A tryptophan on one helix of the target, an AlpA-family transcriptional regulator from Thiothrix, marked the site addressed by an 86-residue minibinder. Nothing was measured in the laboratory: every structure and effect described here was computed.

Target sequence: MTKKIDLRDWDNRYLTDKEVAAIYGVARATVWRWVGDGTLPAPIKIGGNTTRWHGETIKAAMTKQEDQAA

Starting binder: SNNFYANYDFSEKDIKEMADELIEEAKSPESKKAVRSLKNTLLSLIKQGVSASIAMEALIQVHKLMSKGKPITADTVKDIIDDVLN

The predicted pose of the binder on its target:
């Protein structure tokens, strides 16, 4: 059985690629493909080696995608 | 040319896990077999000292083809590996 990712208050904290993938319901490879082609904002490095997205950045990206899907 | 994924620290474990996801997403036995071969080759290359970012580029090139509905064959995998190692 796969451990579920806890996504409570996700828009108020920094997220891993696994968490972003879970929020969108896609594979991790899809998240990184989207970063590479500009569909999703690039993550930031925290403390030099820790790669994360702020949840509000992801929420804003989702809102923009929903507006464009009309 | 720049490898965009060289900007990020990917581990061998990351490559293994993402390759396993691609195997699960592959829709035919032929594509699953080809993506499994890709996984094994990329992990071997990492053990030989090739950067995980190059392996990441290969995974994303394969995933782009899969997202367009293209079958993944042994020739597809060979061409992509040759391209990322050139």
């Amino acid at each position: 059985m796969t451990k579920k990712i806890d996504l409570r208050d996700w828009d108020n904290r920094y997220l891993t690629d696994k968490e972003v993938a879970a929020i969108y319901g896609v594979a991790r490879a899809t998240v990184w493909r989207w970063v590479g082609d500009g569909t999703l904002p690039a993550p930031i490095k925290i403390g030099g080696n820790t790669t994360r997205w702020h949840g509000e950045t992801i929420k804003a990206a989702m809102t923009k995608q929903e507006d464009q899907a009309a | 040319s720049n490898n965009f994924y060289a900007n990020y620290d990917f581990s061998e474990k990351d490559i293994k896990e993402m390759a396993d996801e691609l195997i699960e997403e592959a829709k035919s036995p032929e594509s699953k077999k080809a993506v499994r071969s890709l996984k094994n080759t990329l992990l071997s290359l990492i053990k030989q000292g090739v950067s995980a970012s190059i392996a990441m580029e290969a995974l994303i090139q394969v995933h782009k083809l899969m997202s367009k509905g293209k079958p993944i064959t042994a020739d597809t995998v060979k061409d992509i590996i040759d391209d990322v190692l050139n």

That tryptophan, Trp32, was met by the binder's N-terminal loop and third helix. Nearby, target Arg28 faced the binder's first helix, and target Arg33 its third. Each step was compared with the parent sequence, meaning the best design up to that point.

Step 1 put leucine in place of Phe4, methionine in place of Tyr8 and phenylalanine in place of Met18. In the loop, Phe4 had rested on target Val35 and Gly36, and Tyr8 on target Trp32, Pro43 and Thr51; Met18, in the first helix, had touched target Arg28. The swaps left a far weaker predicted binder, with no reliable placement on the target. Lost aromatic packing or crowding at position 18 could have been responsible.

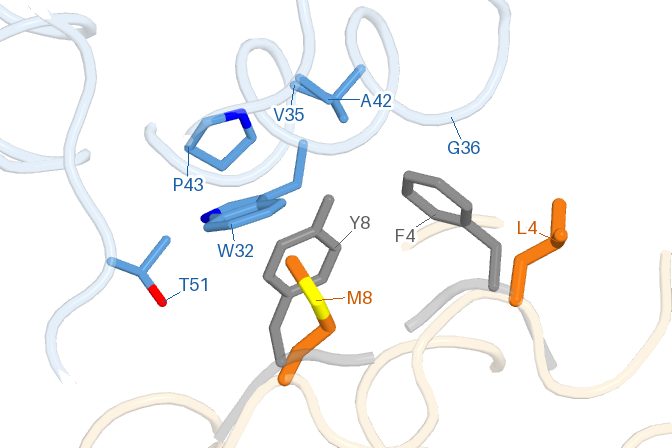
Methionine for Tyr8 and leucine for Phe4, overlaid on the parent pose near target Trp32, Val35 and Pro43, with old side chains gray, new ones orange and target residues blue. These views use one predicted model apiece and draw its polar contacts as dashes; a bond that most other predictions lack is treated as absent in the text.

Step 2 introduced valine in place of Tyr5 and asparagines in place of Asp9 and Lys64. Tyr5 had lain against target Trp32 and hydrogen-bonded to its backbone, Asp9 had grazed target Asn49, and Lys64 had leaned on target Arg33. The result was a steep decline in predicted binding, and the complex could not be modelled with confidence. Valine lacks tyrosine's ring and hydroxyl, a plausible cause that was not isolated.

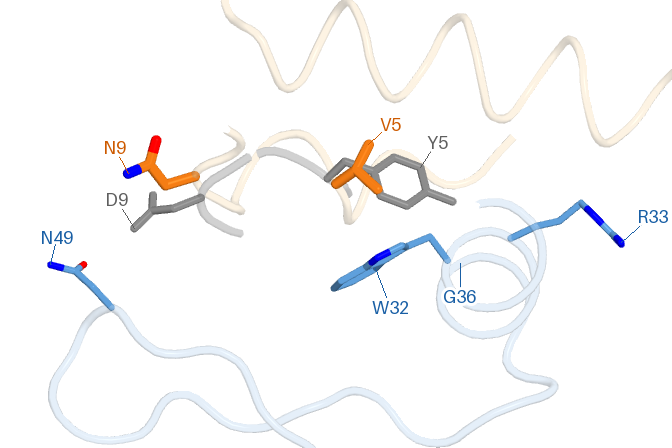
Valine for Tyr5 and asparagine for Asp9, overlaid on the parent pose near target Trp32 and Asn49.

Step 3 examined tyrosine in place of Glu21, a first-helix residue that had lain along target Arg28 and hydrogen-bonded to its backbone. The prediction was sharply reduced binding, without a trustworthy pose. A bulky, neutral ring probably could not replace a carboxylate that accepted a backbone hydrogen bond beside a positive side chain.

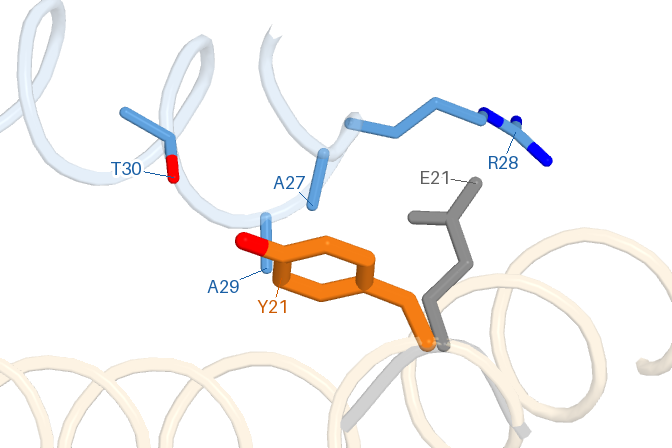
Tyrosine for Glu21, overlaid on the parent pose beside target Arg28 and Ala29.

Step 4 put proline in place of Phe4, the loop residue covering target Val35 and Gly36. This left an about equally good binder in the model, and the parent sequence was retained. Proline only brushed Gly36, but binder Tyr5 now reached that residue, and Met18 reached target Ala29 and Trp32, while some other contacts lapsed. The phenyl ring appeared dispensable, perhaps because other residues compensated.

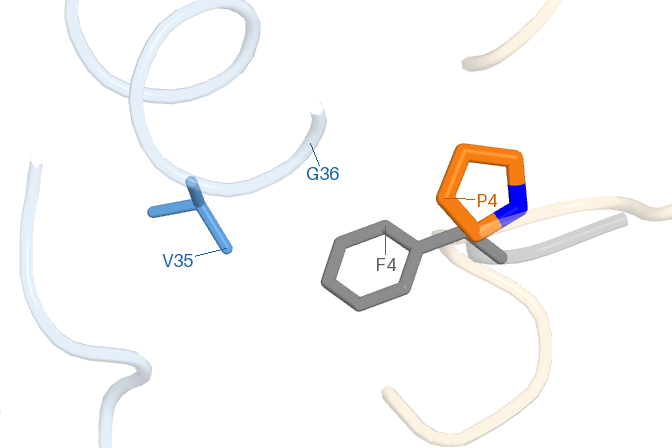
Proline for Phe4 beside target Val35 and Gly36.

Step 5 introduced leucine in place of Phe10, valine in place of Met56 and methionine in place of Lys64. Phe10 in the loop and Met56 in the third helix had both pressed on target Trp32, and Lys64 on target Arg33. A large decline in predicted binding followed. Leu10 and Met64 kept their partners, but Val56 scarcely reached Trp32. Smaller side chains may have loosened the enclosure of the indole, though no swap could be blamed individually.

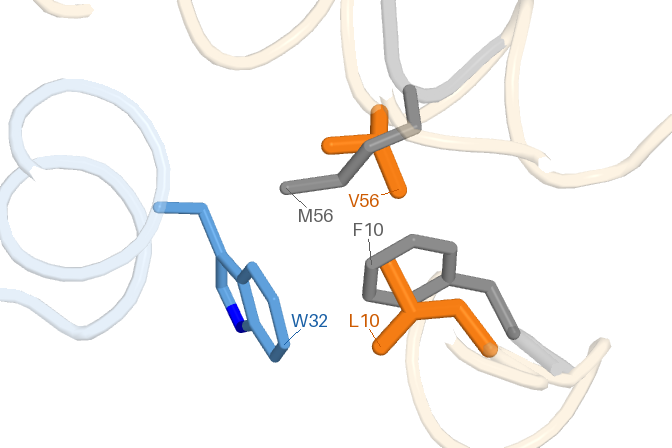
Leucine for Phe10 and valine for Met56 around target Trp32.

Step 6 examined leucine in place of Tyr8, which had spanned target Trp32, Pro43 and Thr51. The model indicated reduced binding. Leucine still touched Trp32 and Pro43 but fell short of Thr51; binder Met56 also left Trp32, and Glu21 traded its backbone hydrogen bond for a salt bridge to target Arg28. Tyrosine's long, flat ring seemed to fill this surface better than a branched aliphatic chain.

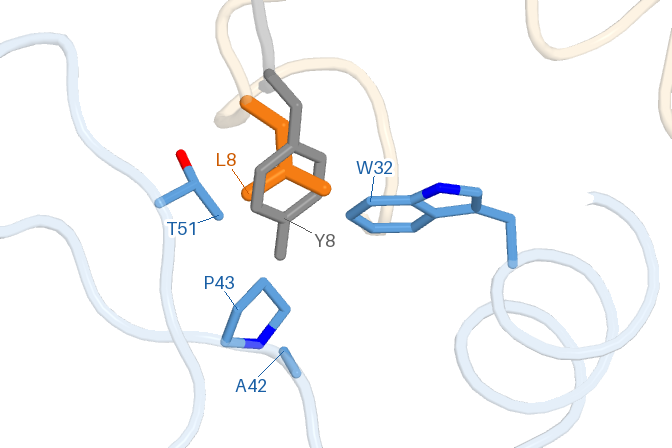
Leucine for Tyr8 among target Trp32, Pro43 and Thr51.

Step 7 put glutamate in place of Ile60, which had sat on the third helix against target Ala29, Trp32 and Arg33. This left a weaker predicted binder. Glutamate lost Trp32 and formed no salt bridge with Arg33, and binder Tyr5 lost its hydrogen bond. Despite the neighboring arginine, the position apparently called for a nonpolar group.

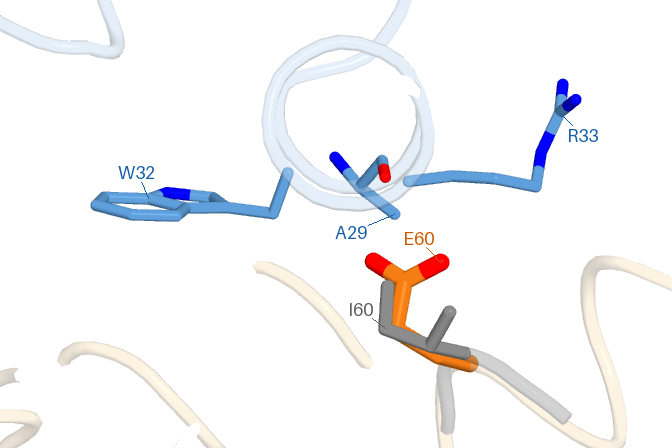
Glutamate for Ile60 beside target Ala29, Trp32 and Arg33.

Step 8 introduced leucine in place of Tyr5, arginine in place of Tyr8 and leucine in place of Met18. Both tyrosines had contacted target Trp32, and the methionine target Arg28. Predicted binding fell steeply, and no dependable pose emerged. Removing two rings from around the tryptophan was a likely contributor.

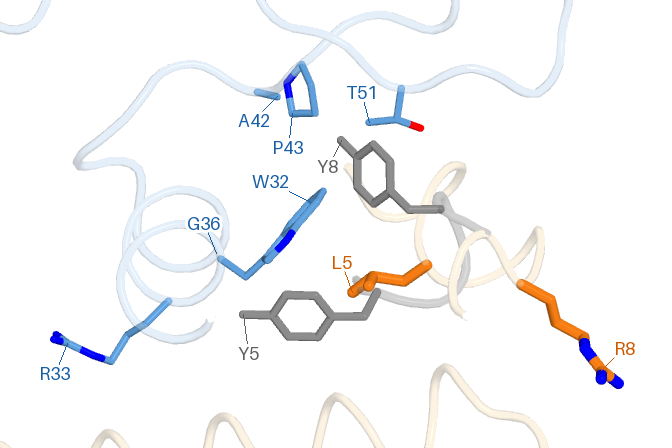
Arginine for Tyr8 and leucine for Tyr5, overlaid on the parent pose near target Trp32 and Pro43.

Step 9 examined threonine in place of Asp9, the loop residue that had only skimmed target Asn49. The prediction was enhanced binding, and this variant became the parent sequence. Threonine settled against Asn49, and binder Glu21 gained a hydrogen bond to the backbone of target Ala29. A small, neutral side chain bearing a methyl and a hydroxyl may have suited the asparagine better than a carboxylate.

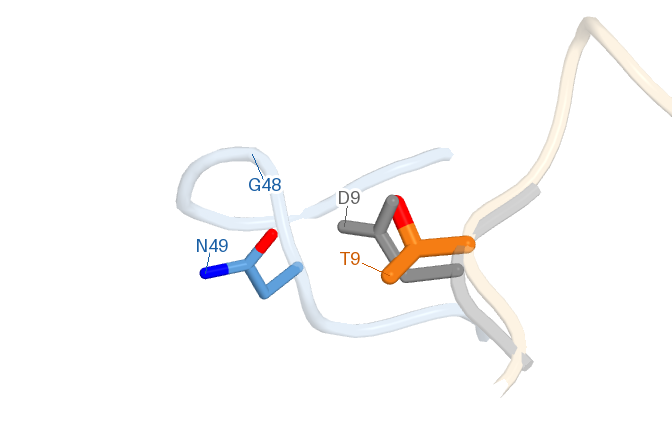
Threonine for Asp9 beside target Gly48 and Asn49.

Step 10 put valine in place of Ile60, aspartate in place of His63 and alanine in place of Ser67, all on the third helix. Ile60 had touched target Ala29, Trp32 and Arg33; His63 had touched target Ala29 and Thr30 and hydrogen-bonded to Arg33, which Ser67 only grazed. The swaps left a stronger predicted binder, and all three were carried forward. Asp63 formed a salt bridge with Arg33 and a hydrogen bond with Thr30. Val60 kept Trp32 and Arg33, Ala67 stayed peripheral, and binder Leu22 and Tyr8 reached target Ala29 and Lys45, respectively. The new charge pair was an attractive explanation, but was not tested alone.

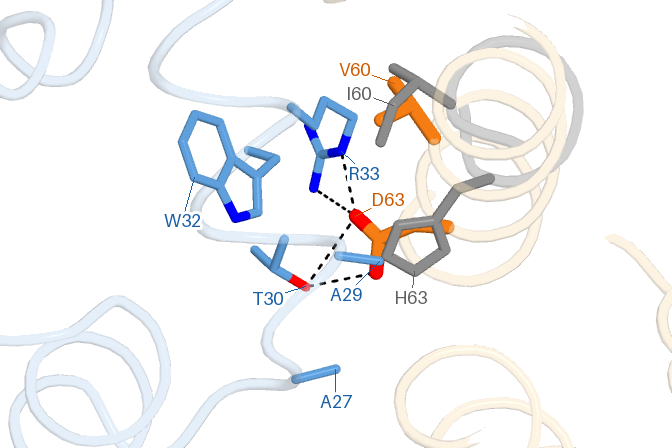
Aspartate for His63 and valine for Ile60 near target Thr30, Trp32 and Arg33.

Step 11 introduced arginines in place of Glu25, Lys47 and Asp79. Glu25, on the first helix, had brushed target Val26 and Ala27; the others had no lasting contact. No appreciable shift in binding was predicted, and the swaps were not kept. Arg25 lay against both target residues and hydrogen-bonded to the Val26 backbone, while binder Glu21 moved from target Arg28 toward Ala27. Gains at the rim may simply have offset that loss.

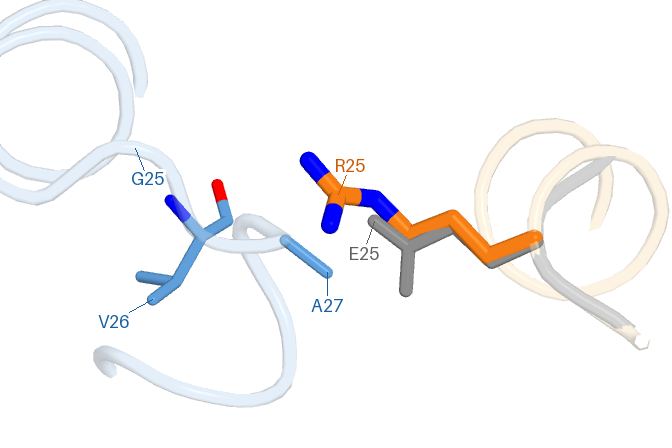
Arginine for Glu25 beside target Val26 and Ala27.

Step 12 examined arginine in place of Ser44, on the second helix and clear of the target. The model indicated essentially unchanged binding, so the parent sequence stood. The longer side chain likewise found no partner.

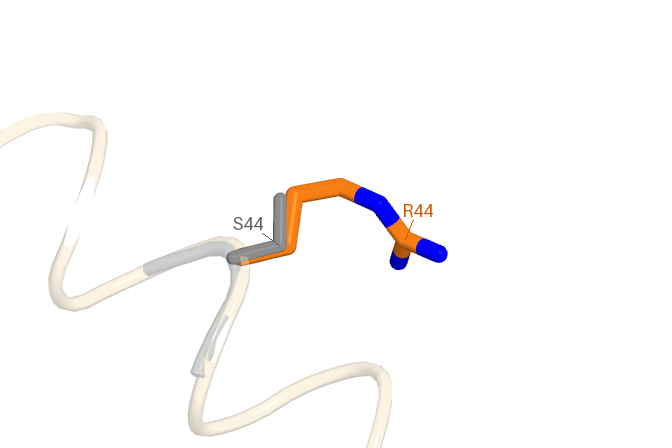
Arginine for Ser44, with no target residue close enough to draw.

Step 13 put aspartate in place of Lys78, a fourth-helix residue outside the interface. This left a weaker predicted binder. Aspartate made no stable contact either, so the contacts did not explain the decline.

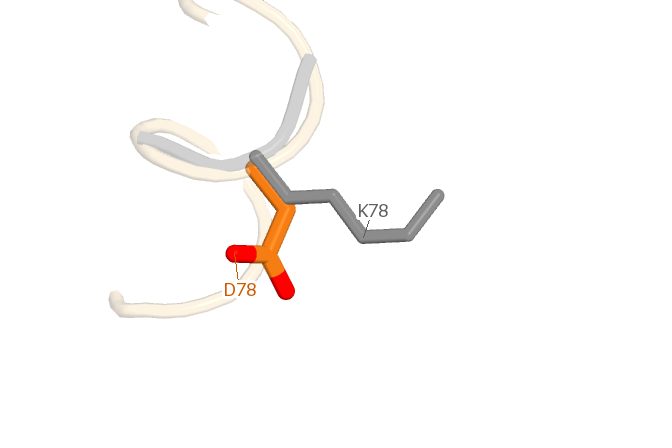
Aspartate for Lys78, with no target residue nearby.

Step 14 introduced leucine in place of Glu17, glutamate in place of Leu22 and asparagine in place of Asp63. Glu17 had formed salt bridges with target Lys18 and Arg28, Leu22 had touched target Ala29, and Asp63 had paired with target Arg33 and Thr30. A large decline in predicted binding resulted. Leu17 lost contact, Glu22 stayed against Ala29, and Asn63 hydrogen-bonded to Thr30 and Arg33 without a charge pair. The binder's loop also lost hydrogen bonds to target Trp32 and Lys45. The missing salt bridges were a likely, though unseparated, cause.

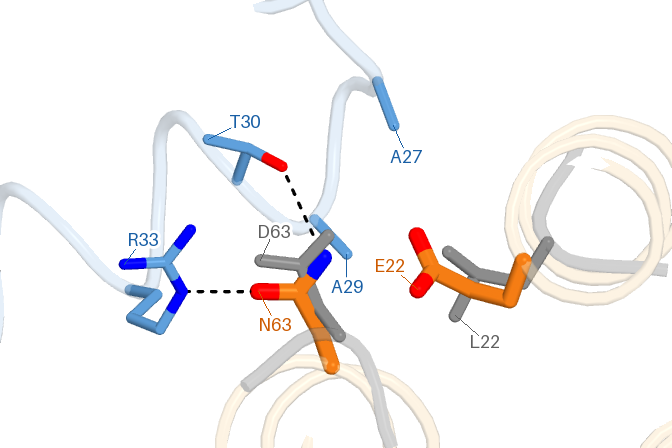
Asparagine for Asp63 and glutamate for Leu22 near target Ala29, Thr30 and Arg33.

Step 15 examined arginine in place of the binder's Lys33, on the second helix and away from the target. The prediction was little effect on binding, and the swap was dropped. It preserved the charge and added no contact.

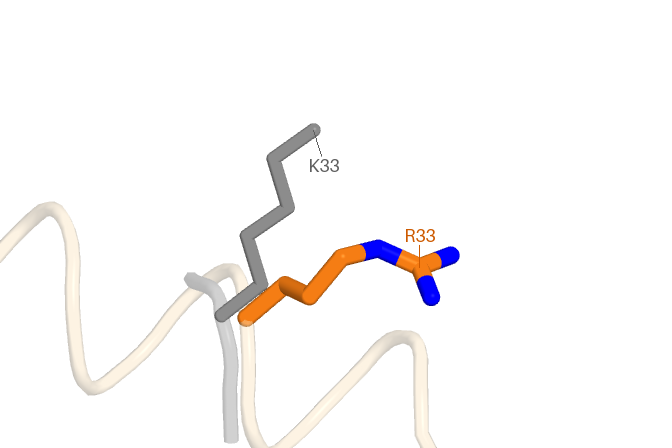
Arginine for binder Lys33, with no target residue in range.

Step 16 put tyrosines in place of Asn7 and Met18, and arginine in place of Asp63. The Asn7 backbone had hydrogen-bonded to target Lys45, Met18 had touched target Arg28, and Asp63 had engaged target Thr30 and Arg33. The swaps left a far weaker predicted binder whose placement was uncertain. Arg63 would have faced a like charge on Arg33, although either added ring might also have interfered.

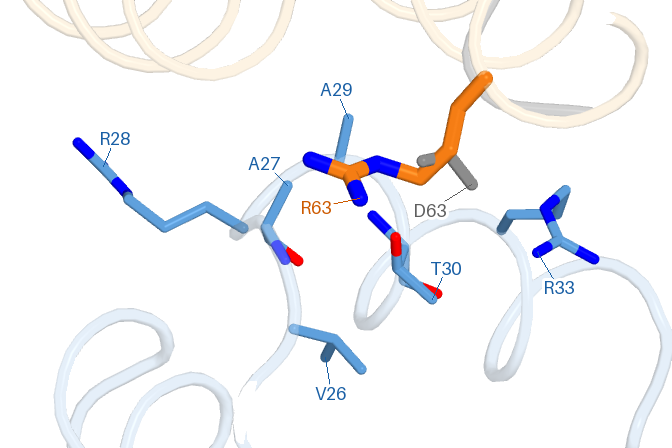
Arginine for Asp63, overlaid on the parent pose near target Thr30 and Arg33.

Step 17 introduced arginine in place of Tyr8, methionine in place of Phe10 and proline in place of Asp63. Both rings had flanked target Trp32, and the aspartate had bridged to target Arg33. Predicted binding declined sharply, and the binder docked differently. Arg8 now bonded to target Glu19 and the Tyr14 backbone, near the like charge of Arg52; Met10 grazed target Arg28, and Pro63 met Trp32. Losing both rings and the salt bridge, with a proline inside a helix, probably undid the original arrangement.

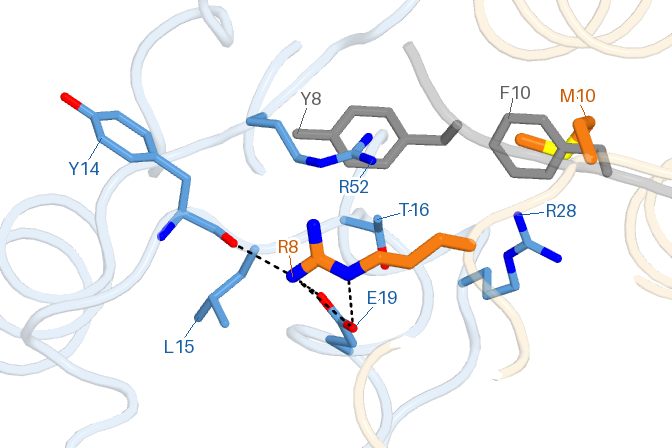
Arginine for Tyr8 and methionine for Phe10 near target Tyr14, Glu19, Arg28 and Arg52, with the parent overlaid on the new pose.

The best design came from step 10 and carried Thr9, Val60, Asp63 and Ala67. It was predicted to bind better than the start, with a confidently modelled interface in which Thr9 hydrogen-bonded to target Asn49.

Final binder: SNNFYANYTFSEKDIKEMADELIEEAKSPESKKAVRSLKNTLLSLIKQGVSASIAMEALVQVDKLMAKGKPITADTVKDIIDDVLN

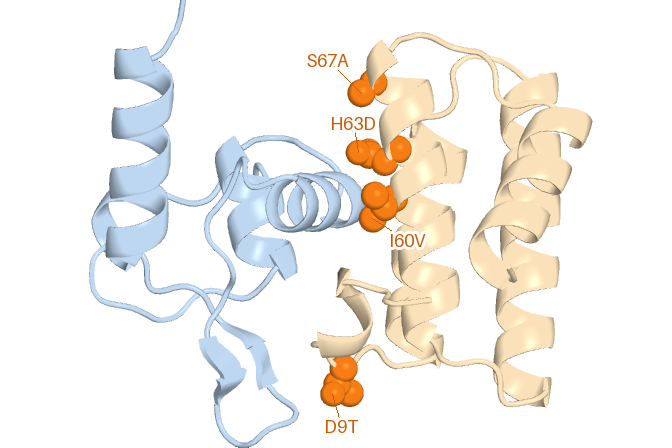
The final complex, with the target pale blue, the binder pale orange and side chains that differ from the start as orange spheres.

Overall, the predictions favored a nonpolar enclosure for target Trp32, ringed by acids facing the target's basic residues. The enclosure comprised binder Tyr5, Tyr8, Phe10, Met56 and a branched hydrophobic residue at 60, with single swaps supporting positions 8 and 60. Binder Asp14, Glu17, Met18 and Glu21 surrounded target Arg28, Asp63 complemented target Arg33 and Thr30, and threonine at 9 suited target Asn49. Position 4 tolerated proline, and added arginines at or beyond the rim brought no benefit. The predictions argued against leucine at 8, tyrosine at 21, glutamate at 60 and aspartate at 78 and, less directly because the swaps came in groups, against stripping rings from around the tryptophan, replacing Met18, or removing the acids at 17 and 63.